The starting design is an antibody Fv modelled against an ArsR/SmtB family transcription factor from Lactobacillaceae, with both variable domains resting on a mostly helical surface and an adjoining loop.

Target sequence: MKKQTQATEASINVFKALADPIRLAIIRYLRQHDQALSCGEIGQAMQISKTSGSYHFKILQEAGLITVRKVGREKFVKLDRVTFDHYLIHFWQNL

Starting design: VH: QVQLVQSGAEVKKPGSSVKVSCKASGGFDGNQPISWVRQAPGQGLEWMGGINKDIDFTNYAQKFQGRVTITADESSAYMELSSLRSEDTAVYYCATLVGPKKDAGLAYWGQGTLVTVSS VL: DIQMTQSPSTLSASVGDRVTITCRASQNVDGFFAWYQQKPGKAPNLLIYKGSNLQTGVPSRFSGSGSGTEFTLTISSLQPDDLATYYCQQSADGFTFGQGTKVEVK

All structures here are computed, and each change in affinity is a model's prediction, not a measurement. H: and L: mark the heavy and light chains, and unprefixed residues belong to the target. Numbering is sequential along each chain and follows no antibody scheme.

In CDR-H2, H:I55 and H:F57 cover a largely hydrophobic patch around I22, A25, Y29 and M46. H:S35 and H:N59 hydrogen bond to Q47 in the target loop, while CDR-L3 runs along Q47 to T51. CDR-H3 lies against G40, E41 and Q44. Salt bridges join L:D30 to K50 and L:K50 to E74. This design is the first parent sequence, the running best from which each variant is made and against which it is judged.

Variant 1 carries H:D54T, and predicted affinity falls sharply. The CDR-H2 aspartate only grazes Q32, and threonine trades its charge for a neutral, branched side chain. No reliable pose emerges, and so light a contact does not explain the loss.

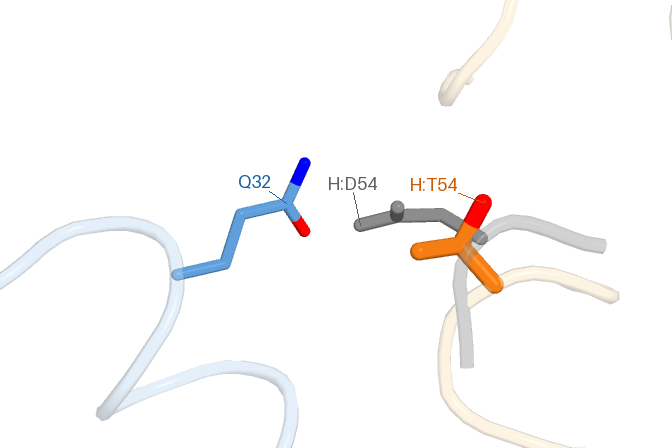
H:D54T beside Q32, overlaid on the parent pose, with the old side chain gray, the new one orange and target residues blue. Dashes in these pictures mark polar contacts in a single prediction; the description keeps to bonds found in a majority of the models.

Variant 2 combines H:F57Y with L:G94P and is expected to reduce affinity. H:F57 packs against I22, A25 and M46, nonpolar neighbours that may accommodate a hydroxyl poorly. In CDR-L3, proline stiffens a position whose backbone hydrogen bonds to S49. The pose is uncertain, and the two effects cannot be separated.

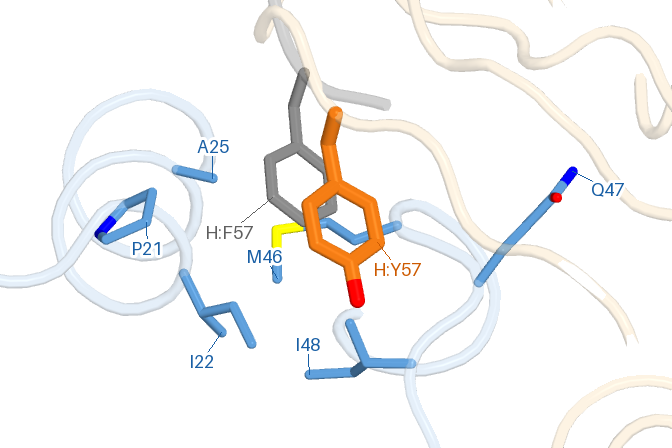
H:F57Y among P21, I22, A25, M46, Q47 and I48.

With H:G50R, H:L97S and L:F32L in variant 3, predicted affinity drops steeply. Arginine adds bulk and charge where glycine just reaches Q47. Serine shortens the leucine resting on Q44, and leucine replaces the ring lying against G40 and K50. Crowding or lost packing could be responsible, but there is no dependable pose to inspect.

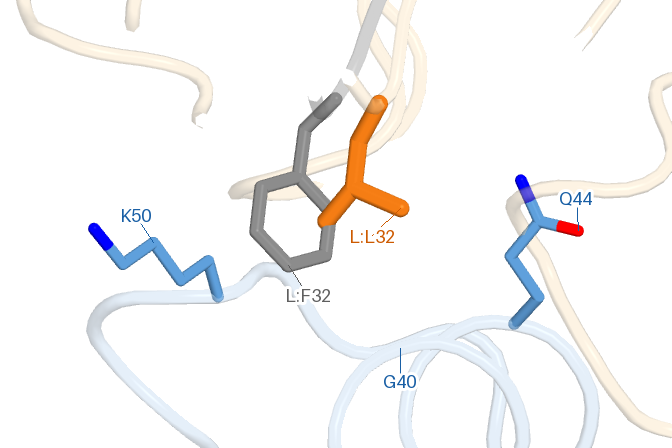
L:F32L overlaid on the parent pose near G40, Q44 and K50.

Variant 4 brings together H:I55V, H:K102G and L:F95P, which are expected to reduce affinity greatly. The parent sequence packs H:I55 against A25, R28, Y29 and M46, H:K102 against E41, and L:F95 against Q47 and I48. All three side chains shrink, and glycine and proline also alter loop flexibility. The model cannot place this variant with confidence.

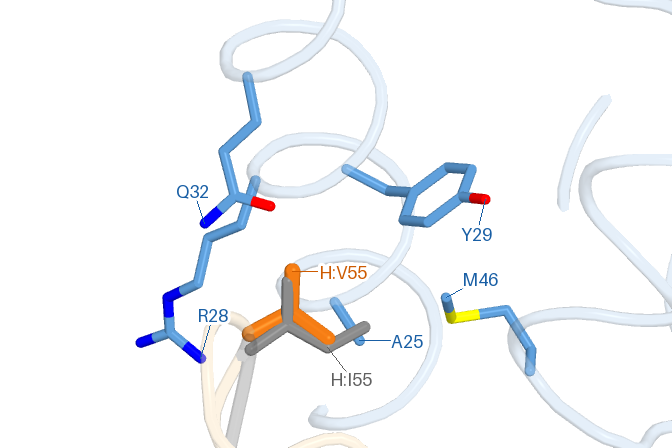
H:I55V with A25, R28, Y29, Q32 and M46.

Variant 5 pairs H:N31D with L:F95T, and predicted affinity falls a long way. H:N31, in CDR-H1, has no consistent target contact, whereas L:F95 covers Q47 and I48. Losing that aromatic surface is the more obvious suspect, though the pair yields no reliable pose to support the idea.

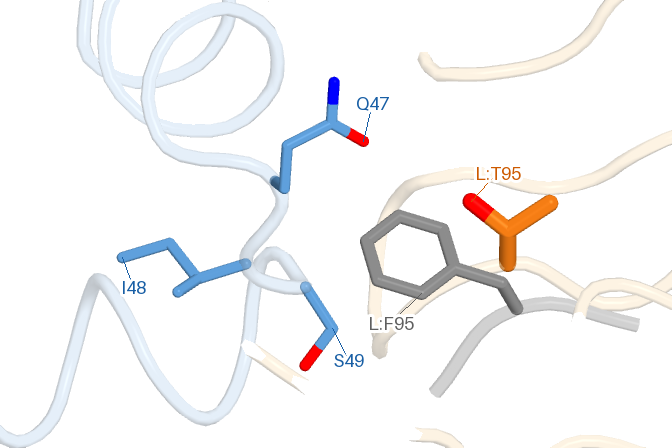
L:F95T overlaid on the parent pose beside Q47, I48 and S49.

H:I55R alone, variant 6, is expected to reduce affinity severely. A long, positive side chain replaces the isoleucine among A25, R28, Y29 and M46. The pose is unresolved, but burying a charge there, next to the target's own arginine, is plausibly costly.

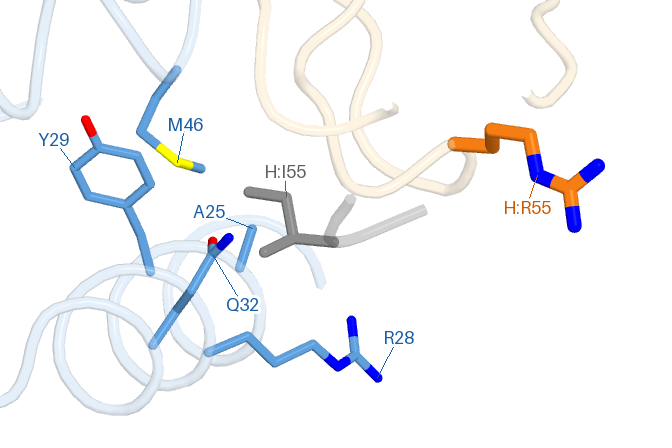
H:I55R overlaid on the parent pose among A25, R28, Y29, Q32 and M46.

Variant 7 introduces H:G99R, L:F32Y and L:G94P, and predicted affinity rises. H:R99 brushes H33, where glycine had no steady contact. L:Y32 keeps G40 but exchanges K50 for Q44. L:P94 gives up the backbone hydrogen bond to S49 and packs along Q47, I48 and S49.

The surroundings adjust too. Framework residue H:W47 gains a hydrogen bond to Q47, and L:S91 bonds to Q44 instead of K50, while L:A92 loses its bonds to T51. A closer fit around Q44 and Q47 may outweigh those losses, though no single substitution can be credited. All three enter the parent sequence.

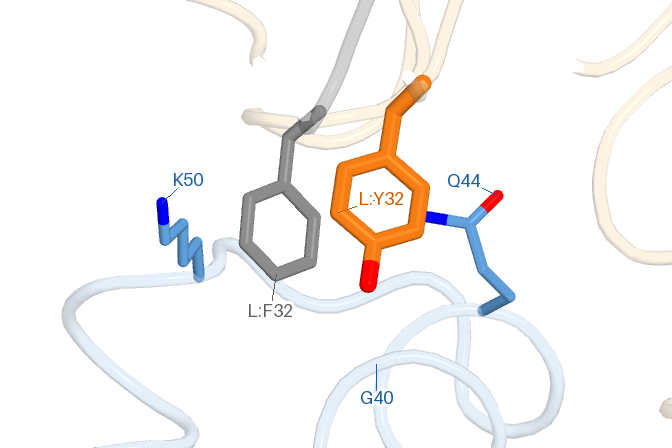
L:F32Y near G40, Q44 and K50.

For variant 8, with H:N59L, H:L97Q and L:A92N, predicted affinity falls heavily. Leucine cannot reproduce the hydrogen bond from H:N59 to the Q47 backbone. H:L97 only skims Q44 by now, and L:A92 binds K50 through its backbone, so the effects of their replacements are harder to read. No trustworthy pose is found.

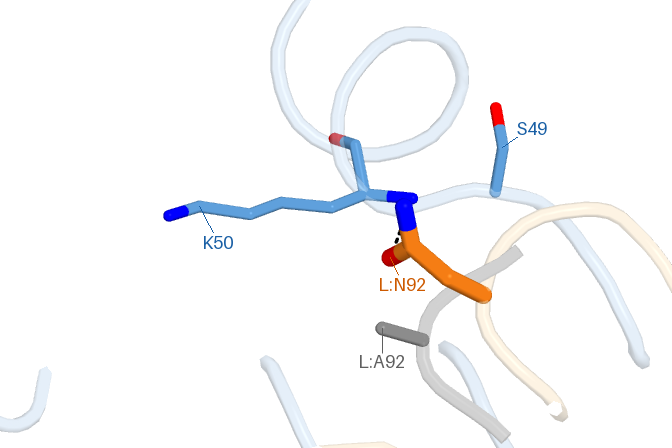
L:A92N beside S49 and K50.

Variant 9, L:K50E with L:D93Y, is expected to reduce affinity. The charge reversal in CDR-L2 ends a faint contact with the acidic E74. L:Y93 packs against Q44, Q47 and I48, where aspartate lay against S49. Although H:P33 gains contact with Q47, both H:I34 and H:W47 lose their hydrogen bonds to it. The large ring may be disturbing how that glutamine sits.

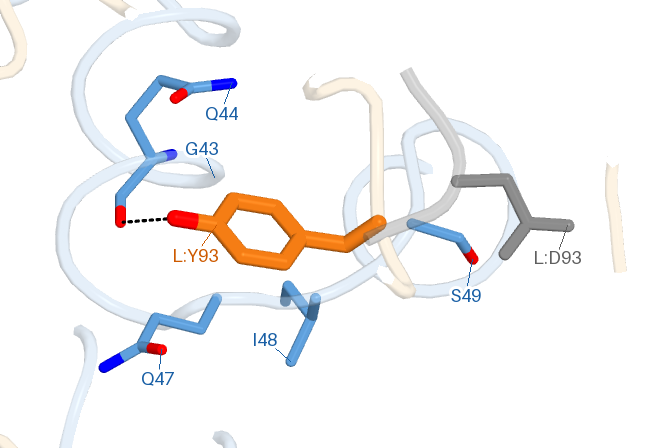
L:D93Y with G43, Q44, Q47, I48 and S49.

Variant 10 makes the substitutions H:N52I, H:I55A and H:D103R, which together are expected to enhance affinity. H:N52 bonded to the A45 backbone, whereas isoleucine packs against Y29, A45 and M46. H:A55 has less reach than isoleucine but retains A25 and the backbone hydrogen bond to R28. Hydrophobic bulk thus moves from H:55 to H:52, which may explain why a small residue is tolerated here.

H:R103 makes no steady contact, though it removes a negative charge that grazed E41. Nearby, H:D56 now packs against R28 and H:R99 hydrogen bonds to H33. The set is carried forward.

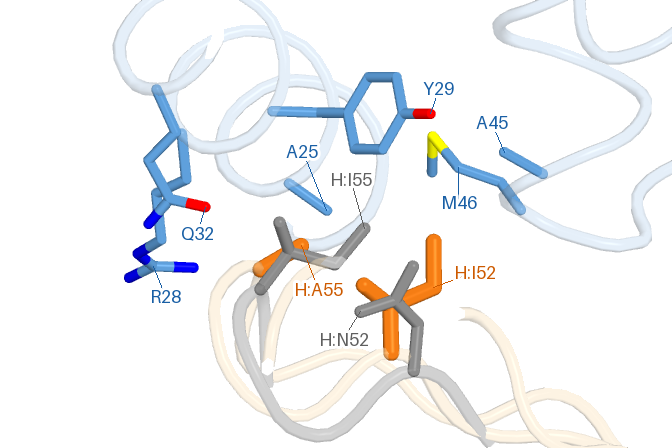
H:I55A and H:N52I with A25, R28, Y29, Q32, A45 and M46.

H:N31I, H:N59L and L:D93P make up variant 11, whose predicted affinity is far lower. H:N31 now rests against Q32 and L:D93 against S49, and both become nonpolar. The pose is not dependable. As in variant 8, the H:N59 side chain that bonds to the Q47 backbone is removed, a possible common cause.

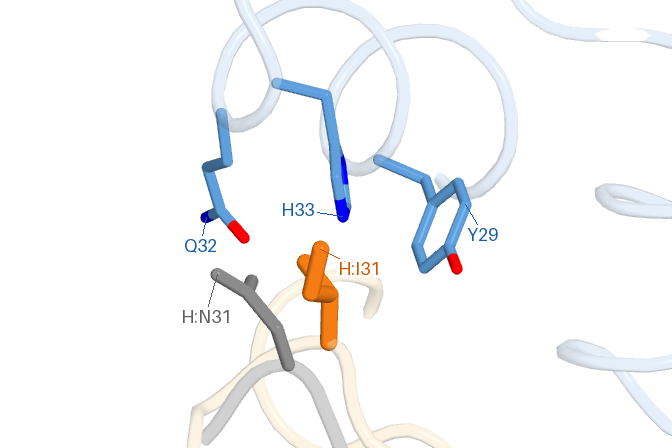
H:N31I overlaid on the parent pose near Y29, Q32 and H33.

Variant 12 changes the light chain with L:D30G, L:Y32I and L:D93E, and a large reduction in affinity is expected. Glycine abolishes the salt bridge to K50, and isoleucine loses the tyrosine's packing against G40 and Q44. L:E93 still lies against S49. H:I34, H:S35 and H:W47 all lose their hydrogen bonds to Q47, and new contacts from H:N59, L:S91 and L:F95 do not appear to compensate. CDR-L1 may help hold the whole interface in register.

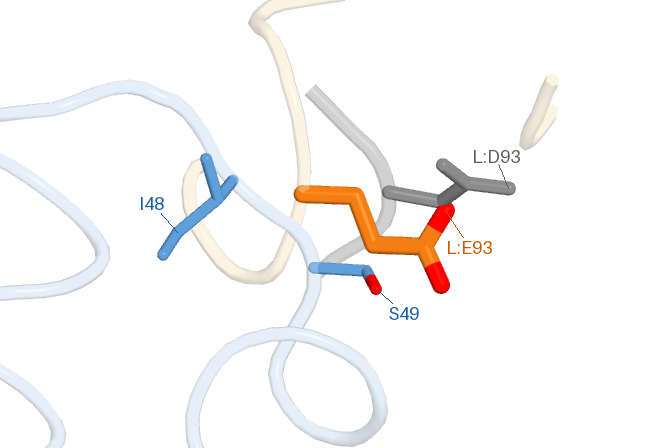
L:D93E beside I48 and S49.

Variant 13 joins H:N31D and H:D54T, and predicted affinity rises. H:D31 moves from asparagine's contact with Q32 to a hydrogen bond with H33, while H:R99 loses its own bond to that histidine. H:T54 packs against Y29 and Q32 in place of a backbone bond to Q32, and L:Y32 loses contact with G40.

Both substitutions appeared earlier in variants with large predicted losses, H:D54T on its own. Their value therefore seems to depend on context, perhaps on each other or on the reshaped CDR-H2. Both join the parent sequence.

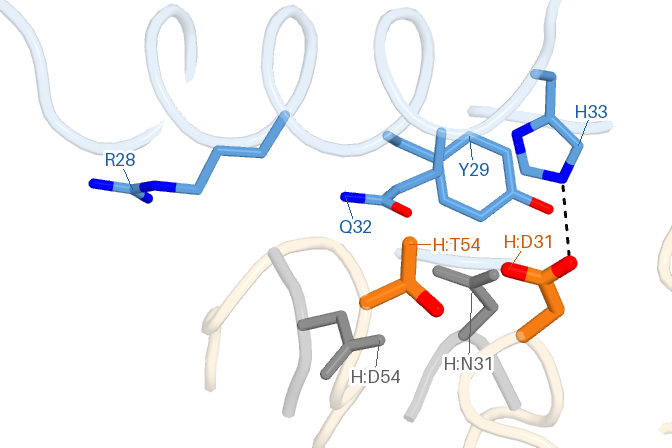
H:D54T and H:N31D with R28, Y29, Q32 and H33.

Variant 14 contains H:F57Y, H:K102G and H:G105V, and predicted affinity falls markedly. H:Y57 gains a hydrogen bond to the M46 backbone but loses the phenylalanine's packing against I22 and I48. H:G102 just reaches E41 and Q44, and H:V105 has no steady contact. H:R99 gains a salt bridge to E41, yet H:I34 loses its bond to Q47, H:T54 leaves Y29 and H:P100 leaves A45. The new polar contacts seem a poor exchange.

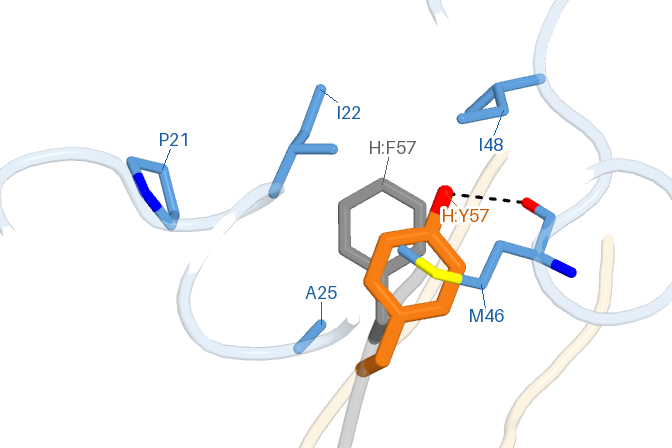
H:F57Y near P21, I22, A25, M46 and I48.

Variant 15 is the single substitution H:I51F, and it is expected to enhance affinity. Isoleucine and phenylalanine alike make only glancing contact with Q47, so the contacts do not account for the gain. The ring might support CDR-H2 from within the antibody. It is kept in the parent sequence.

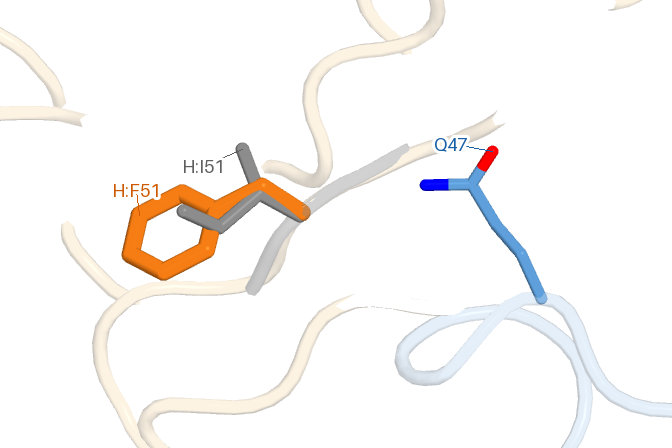
H:I51F near Q47.

In variant 16, H:F57Y accompanies L:F95T, and predicted affinity falls. Tyrosine again bonds to the M46 backbone at the expense of I22 and I48. L:T95 replaces aromatic packing against Q47 with hydrogen bonds, but H:I34 and H:S35 lose theirs to the same residue. Added packing from H:N59 and H:L97 does not make up the difference, which suggests that the original rings suit these sites better.

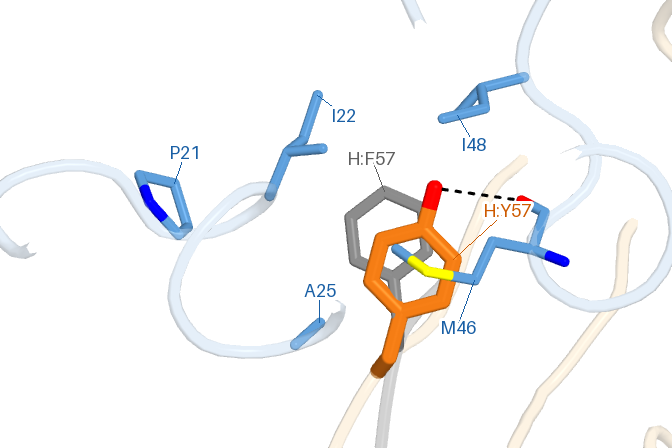
H:F57Y with P21, I22, A25, M46 and I48.

Variant 17 has H:G50A and H:P100A, and predicted affinity declines sharply. Alanine adds a methyl group close to Q47, while CDR-H3 loses a rigid proline that packs against E41. Crowding or a looser loop could be the cause, but the uncertain pose leaves this open.

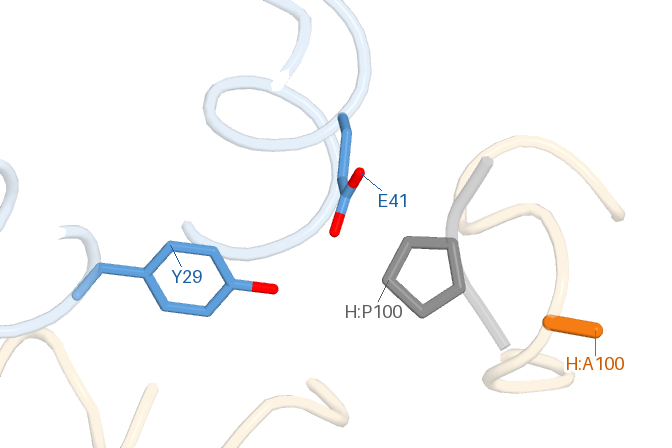
H:P100A overlaid on the parent pose near Y29 and E41.

The best design overall is variant 15, with a confidently modelled interface and a predicted affinity far above the start. It carries H:N31D, H:I51F, H:N52I, H:D54T, H:I55A, H:G99R, H:D103R, L:F32Y and L:G94P.

Final design: VH: QVQLVQSGAEVKKPGSSVKVSCKASGGFDGDQPISWVRQAPGQGLEWMGGFIKTADFTNYAQKFQGRVTITADESSAYMELSSLRSEDTAVYYCATLVRPKKRAGLAYWGQGTLVTVSS VL: DIQMTQSPSTLSASVGDRVTITCRASQNVDGYFAWYQQKPGKAPNLLIYKGSNLQTGVPSRFSGSGSGTEFTLTISSLQPDDLATYYCQQSADPFTFGQGTKVEVK

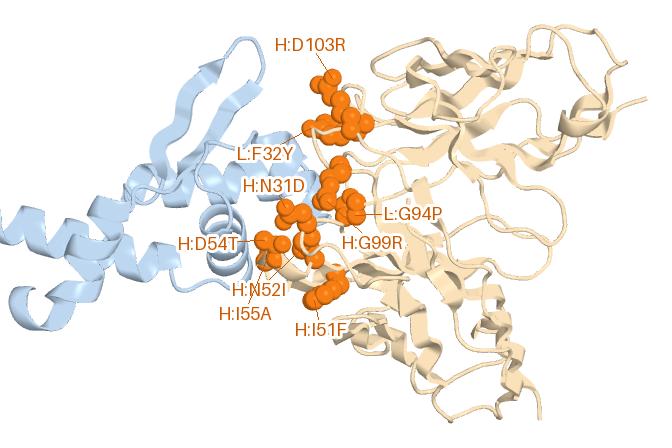
The final complex, with the target pale blue, the binder pale orange and side chains that differ from the start as orange spheres.

The predictions favor a binder that encloses Q47, with hydrogen bonds from H:S35, H:W47, H:N59 and the H:I34 backbone, and packing from H:P33 and L:F95. Every variant with lower predicted affinity and a readable pose loses part of this network. Beside it, the patch of I22, A25, Y29, M46 and I48 suits nonpolar cover: phenylalanine at H:57, and isoleucine at H:52 paired with a small H:55. At the edges, the favored arrangement has an acidic L:D30 facing K50, an aromatic L:Y32 and polar L:S91 at Q44, L:P94 along I48 and S49, and H:D31 and H:T54 together near H33 and Q32.

The predictions argue most directly against arginine at H:55. They also disfavor tyrosine at H:57, leucine at H:59, anything larger than glycine at H:50, and loss of the rings at L:32 or L:95, although each of these appears only alongside other substitutions. Extra hydrogen bonds are not expected to enhance affinity when they cost hydrophobic packing or unsettle Q47.